The target is the putative uncharacterized protein F40H6.5 of Caenorhabditis elegans, possibly one domain of it: RMVNFANVMEVGDNITITGHIWQNASESTFNLYVGMDPKYLQSYISIHINMRWATDGIVYNYFWGMWNYQFESYSTRPFSRGLPYVLSVVRGINYYDVYGNGQFIKKFGIIGSVALHQVGAMYGYQQWNIDTVKMN

The starting binder is an antibody Fv, numbered sequentially along each chain: VH: QVQLVQSGAEVKKPGASVKVSCKASGYTFTSSYAMAWVRQAPGQGLEWMGLINPSGGSTWYAQKFQGRVTMTRDTSTSTVYMELSSLRSEDTAVYYCARGPFSSSWYEGYNWFDPWGQGTLVTVSS VL: EIVLTQSPDFQSVTPKEKVTITCQASQSIGSYLLWYQQKPDQSPKLLIKYASQSFSGVPSRFSGSGSGTDFTLTINSLEAEDAATYYCQQYYSTPPLTFGGGTKVEIK

The two are predicted to dock like this:
């Protein structure tokens, strides 16, 4: 599910998505995009949040024309296959705070050049349903 | 058939500029692909110069070439250009364009360049 | 920046013999390594991706191995058309793109 924001995501803004993880999910992804009307495959990603359900964790990165695997980072996750979820992402000055089911799970640093750019869209995809999207 | 066809060989004097073209065919030029420029001095290895996304024209230059290199594109002709200024004798090389991915869908295992252009020899001599 | 060091710089090898080329990274790059072949007066051609996965149309005599910092390209039985220079490239931390210095292989 792609959502273009009516306004750029400001420092202090919170985007919250809710839905359900598929019973047989292998991968579930949430991205915040640079720009107000991105071409999601070609646009820069300010934060990439990827649940690989074969492992216990979440993979975090950014996309700046190419993936930088050295910047890759990880957290545990409070989510389970076949269950409901709540994912919240809060914009800081040069970081995102990520919450899962109300629990803080990751502070993800934004590199300086990415931090200067406006975030204007989200895309959630793969093996989960996104039932609601709420900003602020 | 994906093809990259480059402009012909050039001879330049020190201090001049050169502009090499790379015309793409056989795929959607402004889709999920970027174009890299890589050079090879005689008898030497490969040296990355920069990358351009033809869709928006965004560029990334290797630090060594910052201030001397400019990459542009013309979407109406499916052509990318690399211009190198303030030429020196050590800039004598074969200059290649090469197509690579510019897509977030390839998180693992796909940051390689295929195909490559035929190369353009630029000779810098007095 | 990640430095790739290839060894040897040059090999002269009898036909049908095994060729081994190494590439060493200055830090761990997982399996994010490519191998290219460049024949005289030609552009580079992709052989191996993800350290060990052959690209389409590459003869079975070519194989790649390794992970972390140490990688190997092997030609099990050298053919005349394999006389070329071979380059490794990392794609773990990009940009910048970085290549090894190359290994020239000749027929003895």
């Amino acid at each position: 599910r792609m959502v273009n924001f009516a306004n750029v995501m400001e420092v202090g803004d919170n985007i919250t998505i809710t839905g359900h993880i598929w019973q047989n999910a292998s991968e579930s992804t949430f991205n915040l995009y640079v720009g107000m009307d991105p071409k999601y495959l070609q646009s820069y990603i300010s934060i990439h949040i990827n649940m690989r359900w074969a492992t216990d964790g979440i993979v975090y990165n950014y996309f700046w024309g190419m993936w930088n695997y050295q910047f890759e980072s990880y957290s545990t996750r409070p989510f389970s296959r076949g269950l409901p979820y709540v994912l919240s992402v809060v914009r800081g000055i040069n970081y995102y705070d990520v919450y899962g089911n109300g629990q803080f799970i990751k502070k993800f640093g934004i590199i300086g050049s990415v931090a200067l750019h406006q975030v204007g869209a989200m895309y959630g995809y793969q093996q989960w349903n996104i039932d609601t999207v709420k900003m602020n | 058939q994906v093809q990259l066809v480059q402009s012909g060989a050039e001879v330049k004097k020190p201090g001049a500029s050169v502009k090499v073209s790379c015309k793409a065919s056989g795929y959607t030029f402004t889709s999920s692909y970027a174009m890299a420029w890589v050079r090879q001095a005689p008898g030497q290895g490969l040296e990355w110069m920069g990358l351009i996304n033809p869709s928006g024209g965004s560029t990334w230059y290797a630090q060594k070439f910052q201030g001397r290199v400019t990459m542009t594109r013309d979407t109406s002709t499916s052509t990318v250009y690399m211009e190198l200024s303030s030429l020196r004798s050590e800039d004598t090389a074969v200059y290649y364009c090469a197509r690579g991915p510019f897509s977030s869908s390839w998180y693992e295992g796909y940051n390689w360049f295929d195909p490559w252009g035929q190369g353009t020899l630029v000779t810098v001599s007095s | 920046e990640i430095v790739l060091t290839q060894s040897p710089d040059f090999q002269s090898v009898t036909p049908k013999e095994k060729v081994t080329i190494t590439c060493q990274a200055s830090q761990s790059i997982g399996s994010y390594l490519l191998w290219y072949q460049q024949k005289p007066d030609q552009s580079p051609k992709l052989l191996i991706k993800y350290a060990s996965q052959s690209f389409s149309g590459v003869p079975s005599r070519f194989s790649g191995s390794g992970s972390g910092t140490d990688f190997t390209l092997t030609i099990n039985s050298l053919e005349a058309e394999d006389a070329a220079t071979y380059y490794c490239q990392q794609y773990y931390s990009t940009p910048p793109l970085t290549f090894g210095g190359g290994t020239k292989v000749e027929i003895k």

The target site combines two aromatic-rich loops, Lys39–Ile45 and Tyr62–Glu72, with strand residues including His48, Arg52, Asn61 and Tyr125. Every structure and effect on binding here is a computational prediction, not a measurement.

Problem: Relative to the starting sequence, would heavy S105I, E108Y and N111V be expected to raise or lower binding?

Solution: Neither; predicted binding stays equally poor. With or without these CDR-H3 mutations, the antibody finds no reliable placement. The start remains the parent sequence, the best so far.

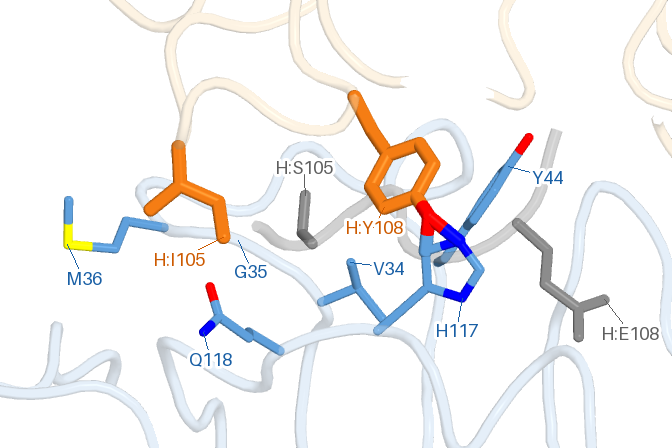
Heavy E108Y and S105I, old binder overlaid on the new pose, with old side chains gray, new ones orange, and target Met36, Tyr44 and His117 blue. Only one of the repeated predictions is pictured each time, with dashes for its possible hydrogen bonds; the description keeps to bonds found in a majority of the models.

Problem: Would the heavy F102Y, Y110T, W112Y and P115Y variant bind less well than the parent sequence?

Solution: No, it is predicted to bind far better, and all four mutations carry forward. A defined pose appears, with heavy Tyr102 against target Phe63 and Gly65, hydrogen-bonding to the latter's backbone. Heavy Thr110 rests on target Trp67 and hydrogen-bonds to target Tyr69. Pairing nonpolar surface with a hydroxyl plausibly suits this loop, though no mutation is isolated. The other two make no lasting contact.

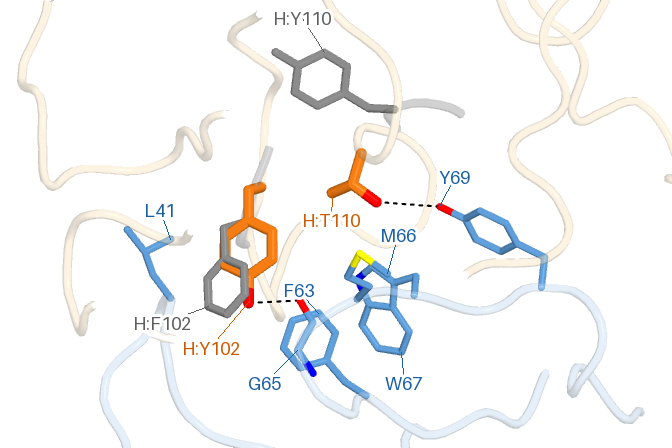
Heavy F102Y and Y110T, overlaid near target Phe63, Gly65, Trp67 and Tyr69.

Problem: Is the heavy S105W and Y107L variant predicted to be an improvement?

Solution: No, a large step backward, with no reliable pose. In the parent sequence, heavy Ser105 touches target Tyr40, while heavy Tyr107 nestles among target His48, Arg52, Trp67 and Tyr69, hydrogen-bonding to Asn61 and Glu72. Leucine lacks that ring and hydroxyl, and tryptophan may crowd the serine's spot.

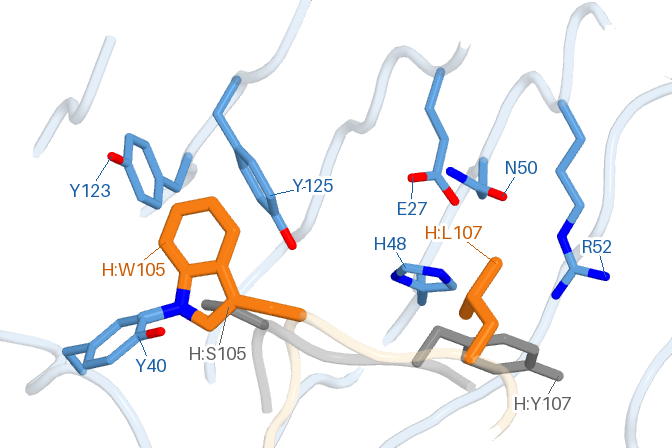
Heavy Y107L and S105W with target Tyr40, His48 and Arg52.

Problem: Would heavy E108L, Y112W and Y115P raise or lower predicted binding?

Solution: Lower it sharply. The pose becomes uncertain, perhaps because leucine cannot replace the salt bridge from heavy Glu108 to target Arg52. The two reversions remove no steady contact, but could affect the shape of CDR-H3.

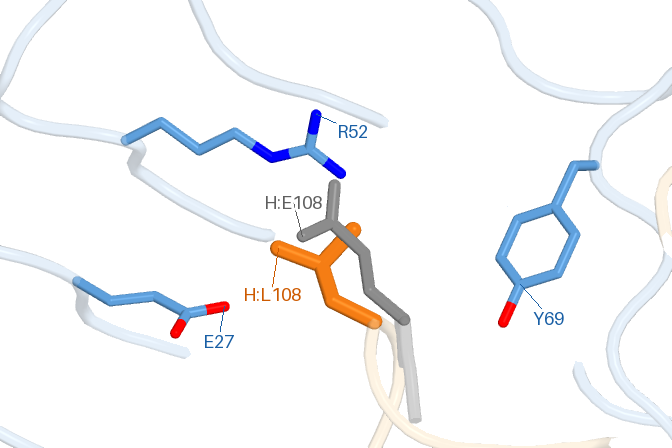
Heavy E108L with target Glu27, Arg52 and Tyr69.

Problem: Would the heavy S105K and Y112W variant bind less well?

Solution: Yes, less well, as modelled. Heavy 105 trades contact with target Tyr40 for a salt bridge to target Glu27, while heavy 112 stays uninvolved. The antibody shifts and heavy Ser104 loses its hydrogen bond to the target Tyr40 backbone, so the new charge pair may not repay the disruption.

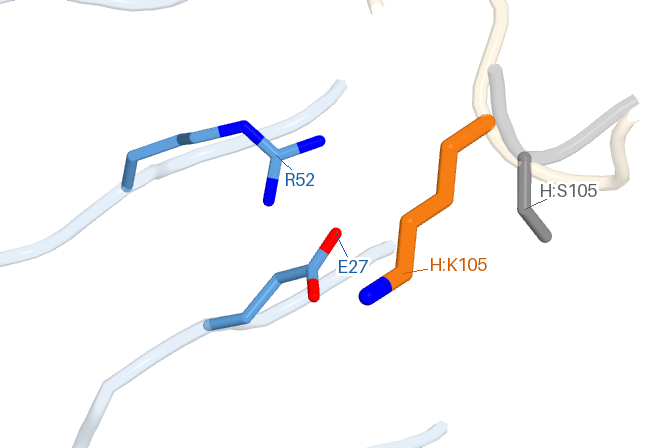
Heavy S105K, overlaid near target Glu27 and Arg52.

Problem: Is heavy A34Y with Y112W and Y115P predicted to improve on the parent sequence?

Solution: No, it is far worse, with no dependable pose. None of the replaced residues steadily touches the target, so contacts do not explain this. Tyrosine might be too bulky for this CDR-H1 position.

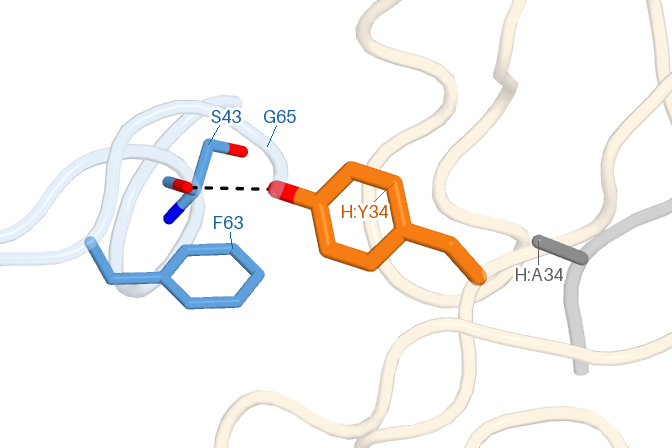
Heavy A34Y with target Ser43, Phe63 and Gly65.

Problem: Would heavy S55Y and S103D with light G30R be expected to raise or lower binding?

Solution: Raise it, making this the parent sequence. In CDR-H2, heavy 55 exchanges a hydrogen bond to target Gln42 for packing against target Lys39 and Gln42. In CDR-L1, where glycine made no steady contact, light Arg30 forms a salt bridge with target Glu72 and a hydrogen bond with target Tyr74. These longer reaches may outweigh heavy 103 losing its backbone hydrogen bond to target Trp67.

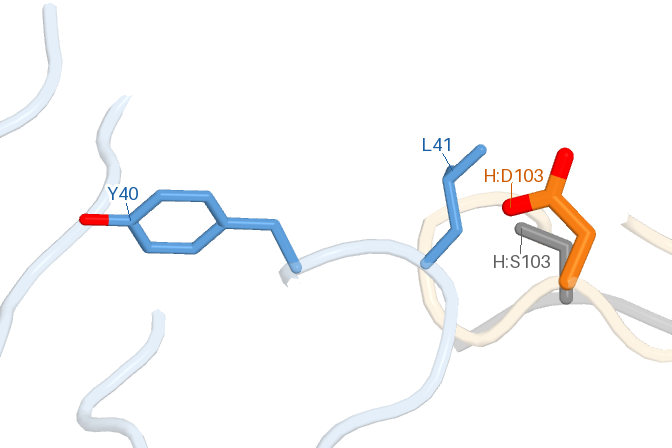
Heavy S103D with target Tyr40 and Leu41.

Problem: Would the heavy W106R and Y115P variant bind less well?

Solution: Probably, the prediction suggests. Heavy 106 loses its backbone hydrogen bond to target Trp67 and merely grazes it, while heavy 115 remains out of contact. The pose moves, bringing heavy Tyr33 onto target Gln42 but lifting heavy Tyr55 off it, and heavy Leu51 off target Met66.

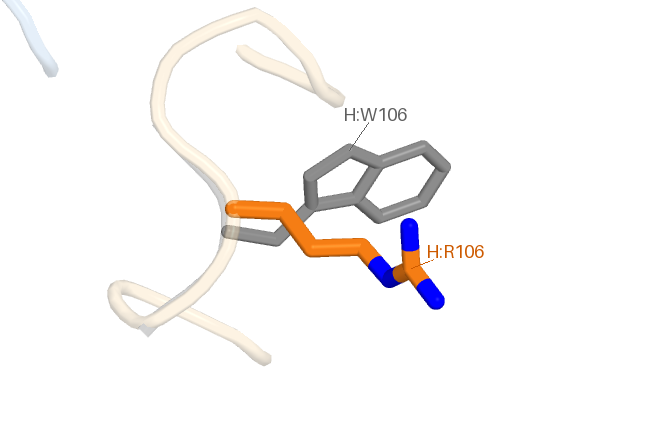
Heavy W106R, with no target residue close enough to draw.

Problem: Are heavy W106R and Y112W with light P95Y predicted to be an improvement?

Solution: Yes, a slight one, and all three are kept. Light Pro95 only brushed target Met66, whereas tyrosine lies against target Phe71, a plausible aromatic gain for CDR-L3. Heavy Arg106 now retains the backbone bond to target Trp67, which needs no particular side chain. Heavy Trp112 makes no steady contact.

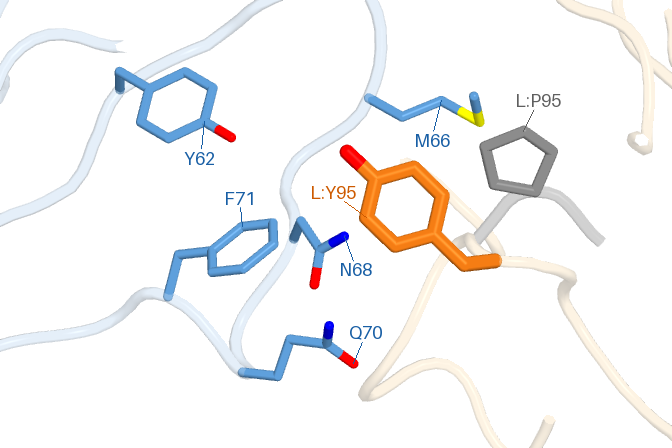
Light P95Y with target Met66, Asn68 and Phe71.

Problem: Would heavy S58R, E108Q and Y115P raise or lower predicted binding?

Solution: Lower it greatly. Heavy 58 and 108 previously just skimmed the target. Now the arginine meets target Trp64, and the glutamine meets target Trp67 and Tyr125. However, the antibody moves, breaking hydrogen bonds from heavy Asn53 to target Gln42 and from heavy Trp60 to the target Trp64 backbone, which may matter more.

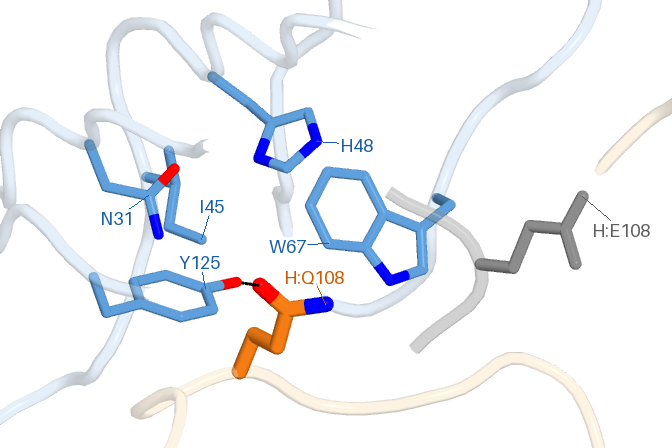
Heavy E108Q, overlaid near target His48, Trp67 and Tyr125.

Problem: Would the heavy Y115P and light Q53K variant bind less well?

Solution: No, it is expected to bind about as well, and the parent sequence stays. Neither position holds the target before or after, although heavy Thr110 slips off target Phe63.

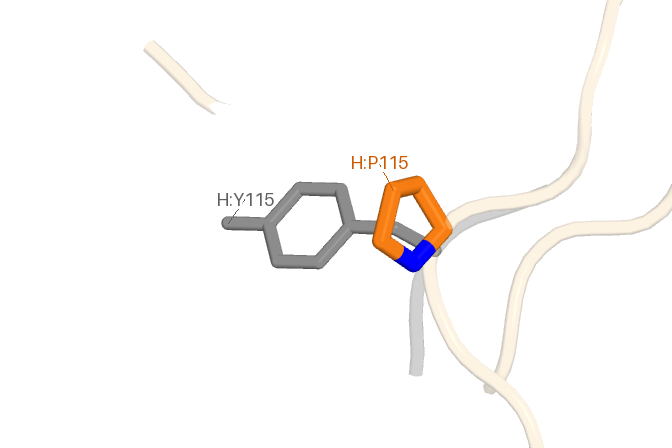
Heavy Y115P, with no target residue in drawing range.

Problem: Is the heavy L51F, S58R and Y115P variant a predicted improvement?

Solution: No, a step backward. Heavy Phe51 keeps leucine's contact with target Met66, and heavy Arg58 turns a faint touch on target Tyr44 into packing and a hydrogen bond. Yet heavy Asn53, Tyr55 and Trp60 lose contacts with target Gln42, Lys39 and Trp64 respectively, suggesting that the added bulk disturbs CDR-H2.

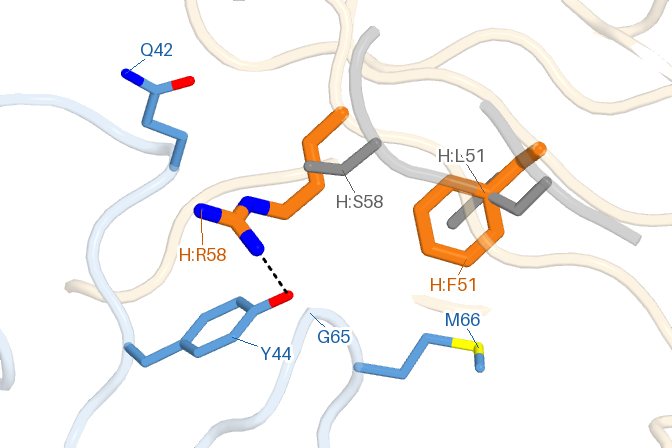
Heavy L51F and S58R with target Gln42, Tyr44 and Met66.

Problem: Would heavy N53D and Y115P with light Y95P be expected to raise or lower binding?

Solution: Lower it. Heavy Asp53, lacking asparagine's amide donor, loses the hydrogen bond to target Gln42, and light Pro95 gives up target Phe71. Either loss could be responsible.

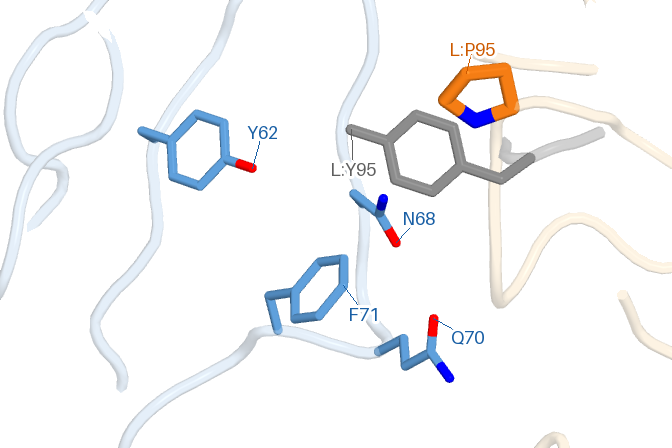
Light Y95P with target Asn68, Gln70 and Phe71.

Problem: Would a variant with only heavy Y115P bind less well?

Solution: No, predicted binding is about equal, and the parent sequence stands. Neither side chain steadily touches the target, though heavy Tyr107 loses a backbone hydrogen bond to target Trp67. Earlier setbacks involving Y115P therefore probably owe more to its companion mutations.

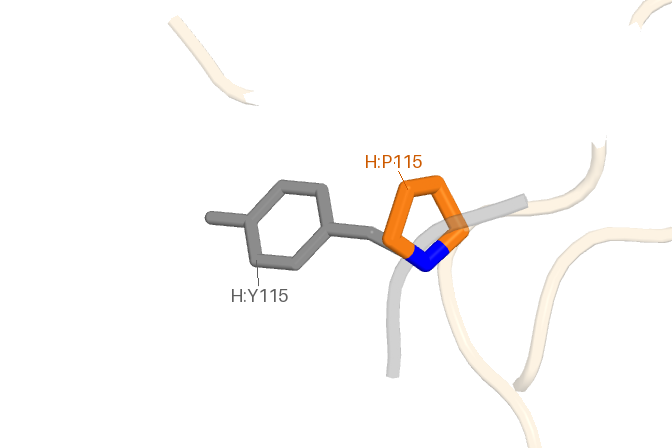
Heavy Y115P, with no target residue near enough to show.

The best design overall, predicted to bind far better than the start through a moderately confident interface, carries heavy S55Y, F102Y, S103D, W106R, Y110T and P115Y with light G30R and P95Y: VH: QVQLVQSGAEVKKPGASVKVSCKASGYTFTSSYAMAWVRQAPGQGLEWMGLINPYGGSTWYAQKFQGRVTMTRDTSTSTVYMELSSLRSEDTAVYYCARGPYDSSRYEGTNWFDYWGQGTLVTVSS VL: EIVLTQSPDFQSVTPKEKVTITCQASQSIRSYLLWYQQKPDQSPKLLIKYASQSFSGVPSRFSGSGSGTDFTLTINSLEAEDAATYYCQQYYSTYPLTFGGGTKVEIK

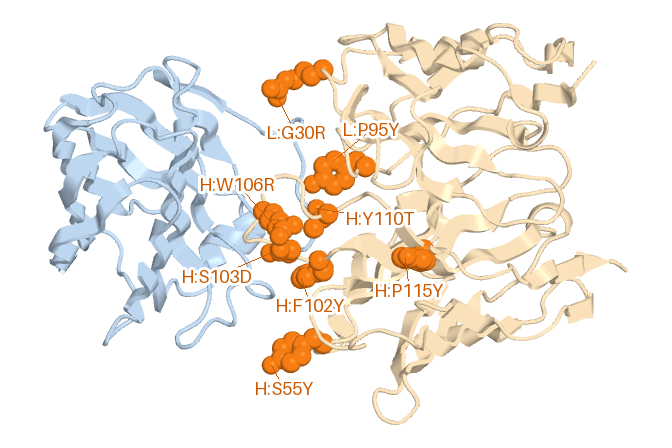
The final complex, target pale blue and binder pale orange, with side chains that differ from the start as orange spheres.

The predictions favor a CDR-H3 that combines packing with hydrogen bonding: heavy Tyr107 reaching target Asn61 and Glu72, heavy Tyr102 and Thr110 covering target Phe63 and Trp67, and small serines at heavy 104 and 105. In CDR-H2, they favor an amide at heavy 53 and an aromatic ring at heavy 55 for target Gln42, with hydrophobic heavy Leu51 and Trp60 around target Met66. The light chain adds a positive charge at 30 for target Glu72, tyrosines at 32, 91 and 92 around target Tyr69, and a ring at 95 for target Phe71.

Although the evidence comes from combined mutations, the predictions discourage replacing heavy Tyr107 or Glu108, enlarging heavy 34, 51, 58 or 105, and gaining a new contact at the cost of the established pose.